The binder covers a patch of strands and neighbouring loops on a PEP-utilising enzyme mobile domain-containing protein, along with the target's C-terminal tail. This surface combines hydrophobic side chains, exposed backbone and an acidic loop.

Target sequence: MKSEEISEIKGFPSSPGLAIGAARVIRLVEQIWEVEPGEILVCPATNPAWTPVFTKIKAVVTDIGGLTSHAAIVSREYGIPAVTGTGIATSVIKTGDIIKVDGDKGIVIILKRASSNPNSFYLPHLP

Starting nanobody (VHH): QVQLQESGGGLVQAGGSLRLSCAASGYIDSIRYMGWYRQAPGKEREFVAAISSGGSTEYADSVKGRFTISRDNAKNTVYLQMNSLKPEDTAVYYCAAAFSRSSPFPYWGQGTQVTVSS

A model of the two together, with the target as the first chain:
Amino acid sequence: MKSEEISEIKGFPSSPGLAIGAARVIRLVEQIWEVEPGEILVCPATNPAWTPVFTKIKAVVTDIGGLTSHAAIVSREYGIPAVTGTGIATSVIKTGDIIKVDGDKGIVIILKRASSNPNSFYLPHLP
Amino acid sequence: QVQLQESGGGLVQAGGSLRLSCAASGYIDSIRYMGWYRQAPGKEREFVAAISSGGSTEYADSVKGRFTISRDNAKNTVYLQMNSLKPEDTAVYYCAAAFSRSSPFPYWGQGTQVTVSS
Repeated sequence: MKSEEISEIKGFPSSPGLAIGAARVIRLVEQIWEVEPGEILVCPATNPAWTPVFTKIKAVVTDIGGLTSHAAIVSREYGIPAVTGTGIATSVIKTGDIIKVDGDKGIVIILKRASSNPNSFYLPHLP
Repeated sequence: QVQLQESGGGLVQAGGSLRLSCAASGYIDSIRYMGWYRQAPGKEREFVAAISSGGSTEYADSVKGRFTISRDNAKNTVYLQMNSLKPEDTAVYYCAAAFSRSSPFPYWGQGTQVTVSS
């Protein structure tokens, strides 16, 4: 099941808590430098090479992984919410979507879709 | 999730000043950018000014030297001080907020009218 109509994604409740933020969808560890502070990481899975990104993110969502996966364990260590094993998060969620991660219930909700409008406003270049 | 309320608009003579305010409420901990845009009748919404949570600012060329954006972190409020107003500044002014550059300004206020008479 996948489409723009999907607004709720289920997975394992791998680290407790609630976070709302902008999604950053990345697939390769080399892309962790693209993650801005306070974003929510959405990726296929994590391993120890990804650990440095956990200092920047508010939550993590993965396609693959259970309650003992790297993403789950490190998220608990950093005290941030995690929903793992969603199967579809990287295919449904786009970078810039505003999402809510409920790590207690294992639920991710897409609250607002990123704009793809070619008539976008000027965007400031602030750090 | 985030609500923005503008205030301070009104009618002013050319050369005058106004100060706009934008109060943020709701899930404000993640707000990293706030800014002002404006839209005159028959025109597209255009950038005016923005401020980051770290205090960095940017202005549109048309308002540099006349407008100043500032932030009161304790009140979660952003201000736009508009000096030396011109009839060309007449527009609805919108406050906007964003969590990151990847999701530019998903949250907007309802707008406040600024009218500058000659």

Residues are numbered sequentially along each chain, not by an antibody scheme. All structures and outcomes here come from computational prediction, not laboratory measurement.

## Candidate 1

Problem: The binder's Tyr27, in CDR1, rests against target Ile20, and its Ser103, in CDR3, against target Gly96. Each hydrogen-bonds to its partner's backbone. What do Y27H and S103I do together?

Solution: The candidate is predicted to bind far worse than the starting design, and no reliable pose emerges. Isoleucine cannot make serine's side-chain hydrogen bond, but either substitution could be responsible.

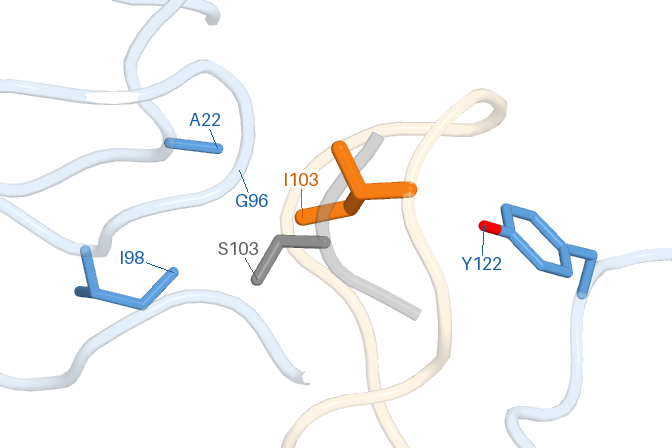
S103I near target Ala22, Gly96 and Ile98, with the old side chain gray, the new one orange and target residues blue. Throughout, dashed lines are the polar contacts of just the one model drawn; the description keeps to bonds found in a majority of the models.

## Candidate 2

Problem: In CDR3, Ser100 and Ser102 both hydrogen-bond to target Glu39. How does the design fare with S100N and S102L?

Solution: It is predicted to bind far worse and cannot be placed with confidence. Larger side chains may crowd the acidic loop, though their separate effects are unknown.

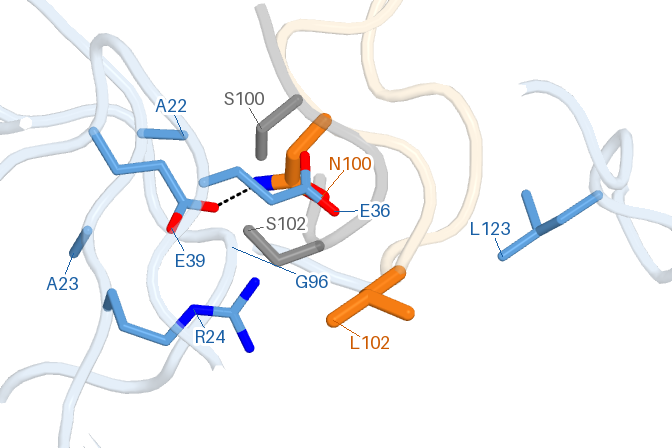
S100N and S102L near target Arg24, Glu36 and Glu39.

## Candidate 3

Problem: S102Y alone replaces a binder serine bonded to target Glu39 with an aromatic residue that also carries a hydroxyl. What follows?

Solution: Predicted binding is far worse, again without a dependable pose. The ring probably needs more room than this site offers.

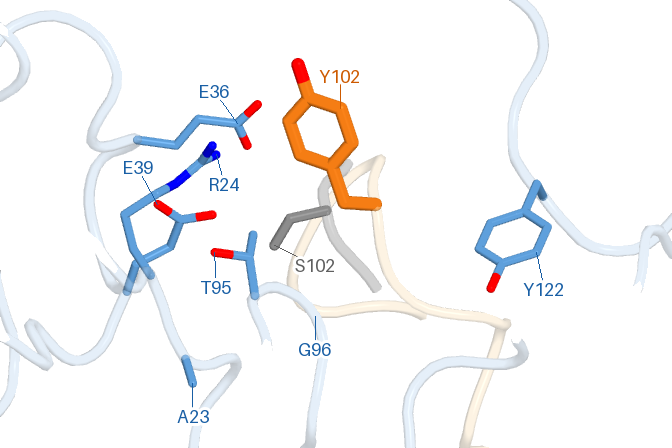
S102Y near target Arg24, Glu39, Thr95 and Gly96.

## Candidate 4

Problem: Binder Tyr27 contacts target Ile20, while Phe105 in CDR3 lies against target Pro124. What happens with Y27W and F105W?

Solution: This candidate is predicted to bind better and becomes the working design. Trp27 loses the backbone hydrogen bond but covers target Leu18 as well as Ile20. Trp105 stays against target Pro124 and bonds to the backbone of Tyr122. Broader packing or the new bond, which phenylalanine's ring cannot donate, could explain the gain.

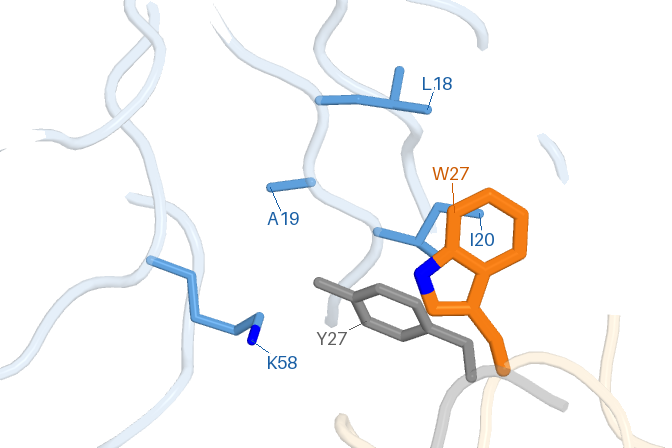
Y27W near target Leu18, Ala19 and Ile20.

## Candidate 5

Problem: In CDR3, Arg101 forms a salt bridge with target Glu36 and bonds to the tail's backbone at Pro124 and Leu126. Binder Pro106 touches target Ile98 and Lys112. What is the effect of R101S with P106G?

Solution: The pair is predicted to bind far worse. Ser101 hydrogen-bonds to target Glu36 but no longer reaches the tail, and Gly106 trades its packing for a backbone bond to target Lys112. Both the lost bridge and a more flexible CDR3 may contribute.

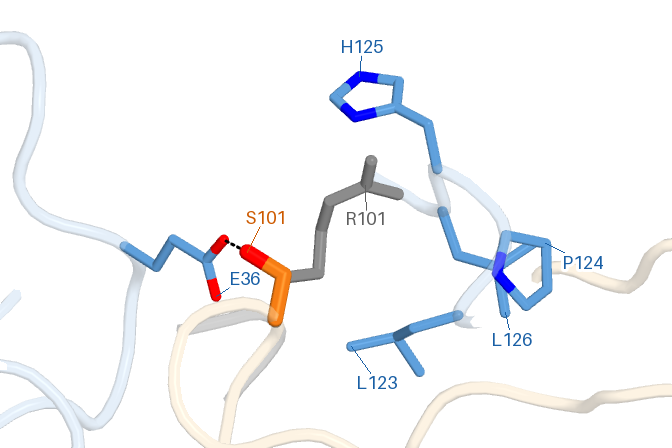
R101S near target Glu36, Pro124 and Leu126.

## Candidate 6

Problem: Glu58, in CDR2, hydrogen-bonds to target Tyr122 and the backbone of His125, and lies against Pro124 and Leu126. How does E58W compare?

Solution: It is predicted to bind worse. Trp58 meets target Leu123 and Leu126 without either hydrogen bond, and binder Tyr33 lets go of target Leu126 and Pro127. In this setting, the new packing apparently does not repay those losses.

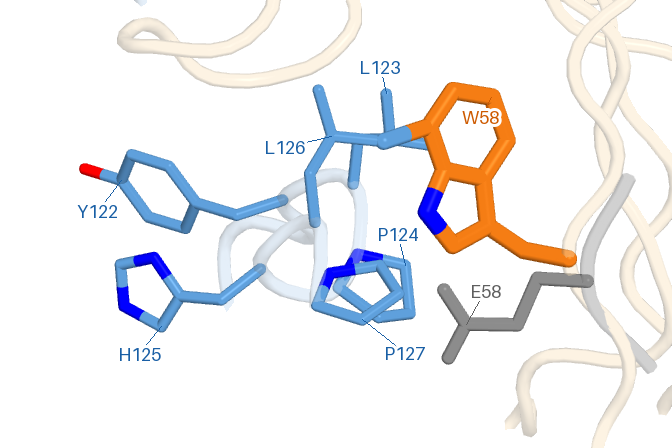
E58W beside the target's tail, from Tyr122 to Pro127.

## Candidate 7

Problem: Binder Trp27 covers target Leu18 and Ile20. What does the reversion W27Y do?

Solution: Predicted binding is about the same, and the working design keeps Trp27. Tyrosine gives up target Leu18 but regains the backbone bond to Ile20. Since either ring serves here, F105W probably supplies the gain in candidate 4.

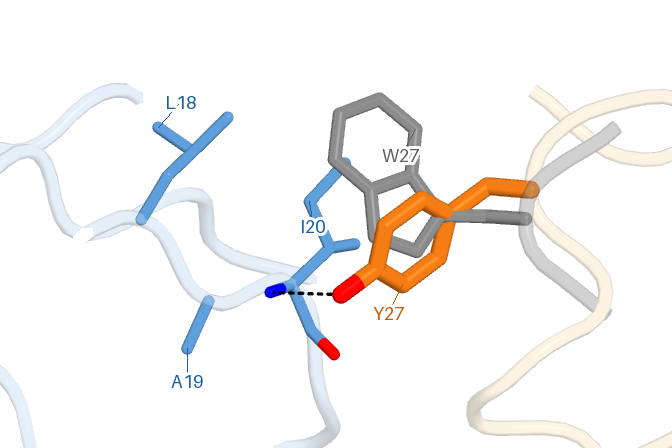
W27Y near target Leu18, Ala19 and Ile20.

## Candidate 8

Problem: In CDR2, Ile51 only grazes target Leu126, and Ser56 sits against target Pro127. What comes of I51K with S56Y?

Solution: The candidate is predicted to bind far worse. Lys51 finds no lasting partner, Tyr56 stays on target Pro127, and binder Phe47 and Ser52 lose contacts with the tail. The substitutions may disturb the surface that holds the tail, but the contacts give no clear cause.

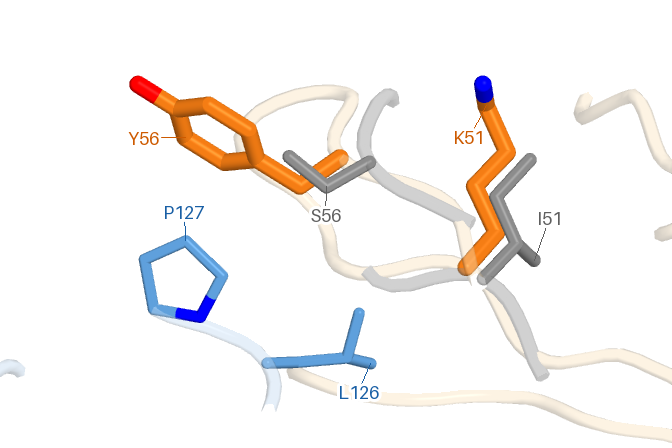
I51K and S56Y near target Leu126 and Pro127.

## Candidate 9

Problem: Binder Ser100 hydrogen-bonds to target Glu36 and Glu39, while binder Pro106 touches target Ile98 and Lys112. How do S100E and P106K fare?

Solution: Together they are predicted to bind far worse, with no trustworthy pose. Repulsion is plausible for either, since glutamate would face acidic residues and lysine another lysine.

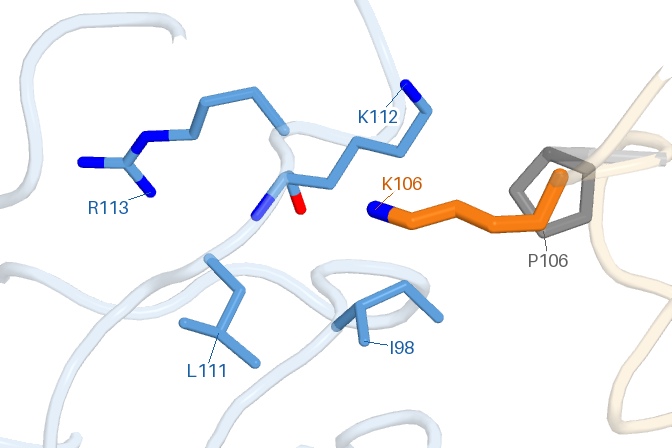
P106K, laid onto the earlier design's pose, near target Ile98, Lys112 and Arg113.

## Candidate 10

Problem: The hydroxyl of binder Ser102 bonds to target Glu39. What happens with S102A?

Solution: The design is predicted to bind better, so S102A joins the working design. Ala102 only brushes target Arg24, Glu39, Thr95 and Gly96, which does not itself explain the gain. Given the leucine and tyrosine candidates, small size seems to matter more here than the hydrogen bond.

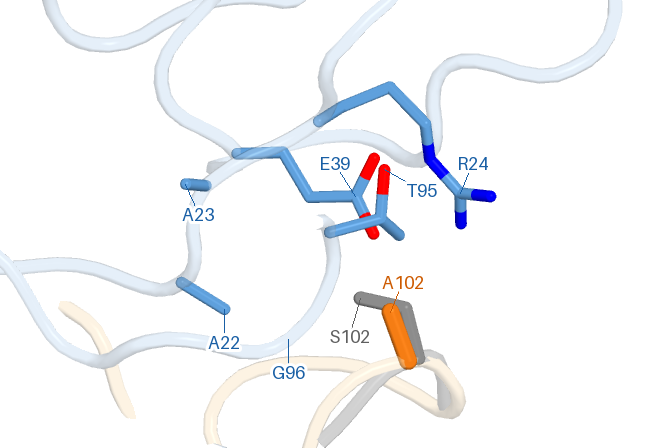
S102A near target Arg24, Glu39, Thr95 and Gly96.

## Candidate 11

Problem: Binder Pro106 now rests on target Ile98. What does P106F do?

Solution: It is predicted to bind far worse. The pose shifts, Phe106 lands on target Leu123, and binder Trp27 loses contacts it has in the working design with target Ala19 and the Ile20 backbone. With the rest of this sequence unchanged, the ring seems hard to accommodate.

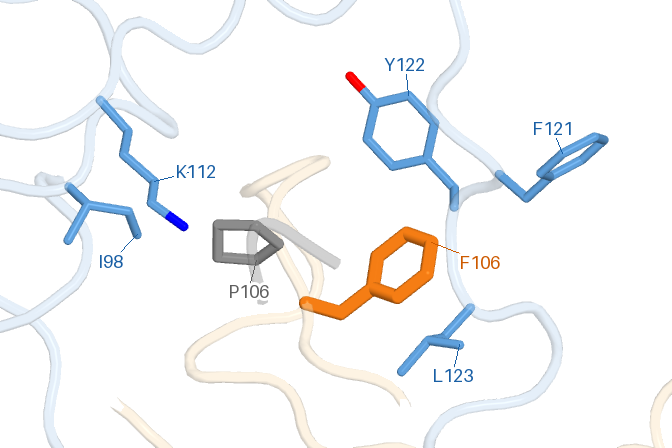
P106F near target Ile98, Lys112 and Leu123.

## Candidate 12

Problem: Binder Glu58 bonds to target Tyr122 and His125, and binder Pro106 touches target Ile98. What if E58W and P106F come together?

Solution: Predicted binding is essentially unchanged, and the working design stands. Trp58 contacts target Leu123 and Leu126, while Phe106 settles against target Ile98, Lys112, Arg113 and Ala114. E58W thus offsets the cost of P106F, perhaps by engaging target Leu123 and leaving the phenylalanine to fit elsewhere.

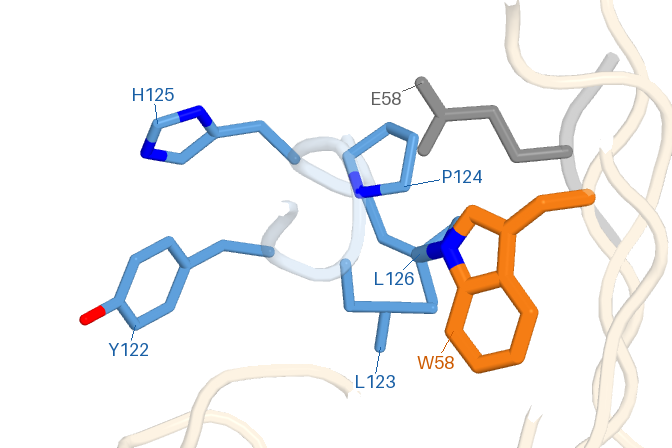
E58W near target Tyr122, Leu123 and Leu126.

## Candidate 13

Problem: Asp29, in CDR1, lightly touches target Lys58. Binder Arg101 links target Glu36 to the backbone of Leu126. What results from D29E with R101I?

Solution: This candidate is predicted to bind far worse. Glu29 remains peripheral. Ile101 keeps its backbone bond to target Glu36 but loses the salt bridge and the bond to the tail. That loss is the likelier cause, although it is not isolated and binder Arg32 picks up a salt bridge to the same glutamate.

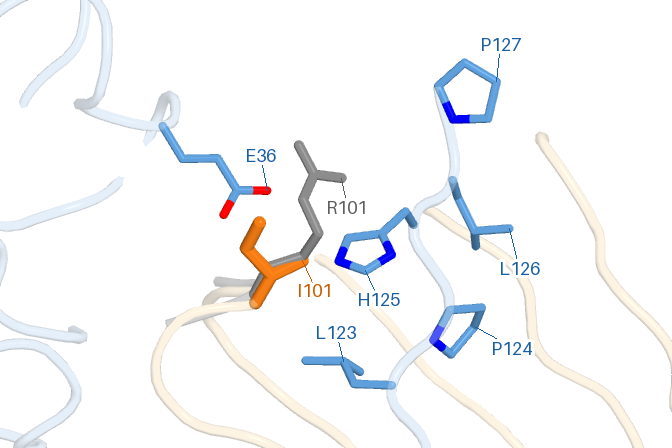
R101I near target Glu36, Leu123 and Leu126.

## Candidate 14

Problem: Binder Glu58 bonds to target Tyr122 and His125 and touches Pro124. How does E58W alone fare now that the binder carries Ala102?

Solution: It is again predicted to bind worse. Trp58 contacts only target Pro124, and binder Tyr33, Ala50 and Ser52 each lose a tail contact. While the binder has Pro106, glutamate's hydrogen bonds appear to hold the tail better.

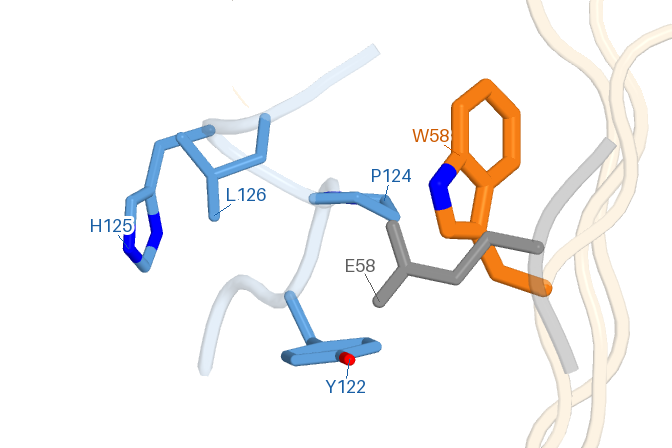
E58W near target Tyr122, Pro124 and His125.

## Candidate 15

Problem: Binder Trp27 spans target Leu18, Ala19 and Ile20, bonding to the Ile20 backbone, and binder Glu58 bonds to the tail. What do W27Y and E58W do together?

Solution: The combination is predicted to bind far worse. Tyr27 touches only target Ile20, Trp58 lies on target Leu126 and Pro127, and neither makes a hydrogen bond. Loosening separate parts of the interface at once may explain why the drop exceeds that from E58W alone.

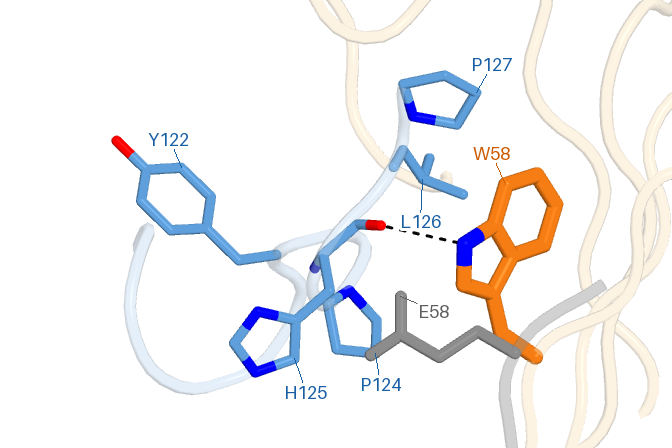
E58W near target Tyr122, Leu126 and Pro127.

## Candidate 16

Problem: Binder Glu58 bonds to target Tyr122 and His125. Binder Trp105 bonds to the backbone of target Tyr122 and touches Pro124, and binder Pro106 rests on target Ile98. What follows from E58W, W105F and P106F?

Solution: The candidate is predicted to bind better and becomes the working design. In a shifted pose, Trp58 contacts target Leu123 and Leu126, and Phe106 covers target Ile98, Lys112, Arg113 and Ala114. Phe105 lies against target Tyr122 and Leu123 and pairs backbone to backbone with Phe121. Only W105F separates this from candidate 12, so the smaller ring helps in this setting, possibly by letting CDR3 sit closer to the tail.

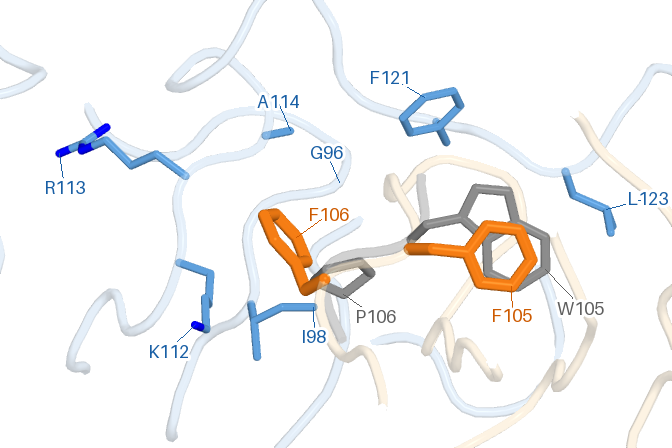
W105F and P106F near target Ile98, Lys112, Phe121 and Leu123.

## What the predictions favor

The best design overall carries Y27W, E58W, S102A and P106F, with position 105 back to phenylalanine. It is predicted to bind far better than the start, and its interface is modelled with confidence.

Final sequence: QVQLQESGGGLVQAGGSLRLSCAASGWIDSIRYMGWYRQAPGKEREFVAAISSGGSTWYADSVKGRFTISRDNAKNTVYLQMNSLKPEDTAVYYCAAAFSRASPFFYWGQGTQVTVSS

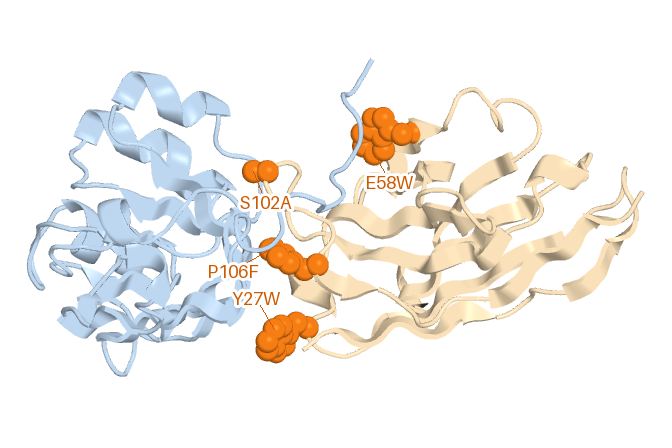
The final complex, with the target pale blue, the binder pale orange and side chains that differ from the start as orange spheres.

Against the target's strands, the predictions favor aromatic binder residues: Trp27, or in some settings tyrosine, on target Ile20, with the unvaried Phe99 on target Gly21 and Ile98. At the acidic loop, they favor binder Ser100 bonding to target Glu39, binder Arg101 pairing with target Glu36, and a small alanine at 102. Framework residues Tyr37, Arg45 and Trp108, also unvaried, surround target Phe121.

Binder positions 58, 105 and 106 are best chosen as a set. With Pro106, the predictions prefer the hydrogen-bonding Glu58 and Trp105, but their top choice is the aromatic combination of Trp58, Phe105 and Phe106. They disfavor Trp58 or Phe106 without the other, and bulk at 102. On the less certain evidence of paired substitutions, they also argue against replacing Arg101 or Ser103, altering Ile51 and Ser56 together, or placing like charges opposite the target's glutamates and Lys112.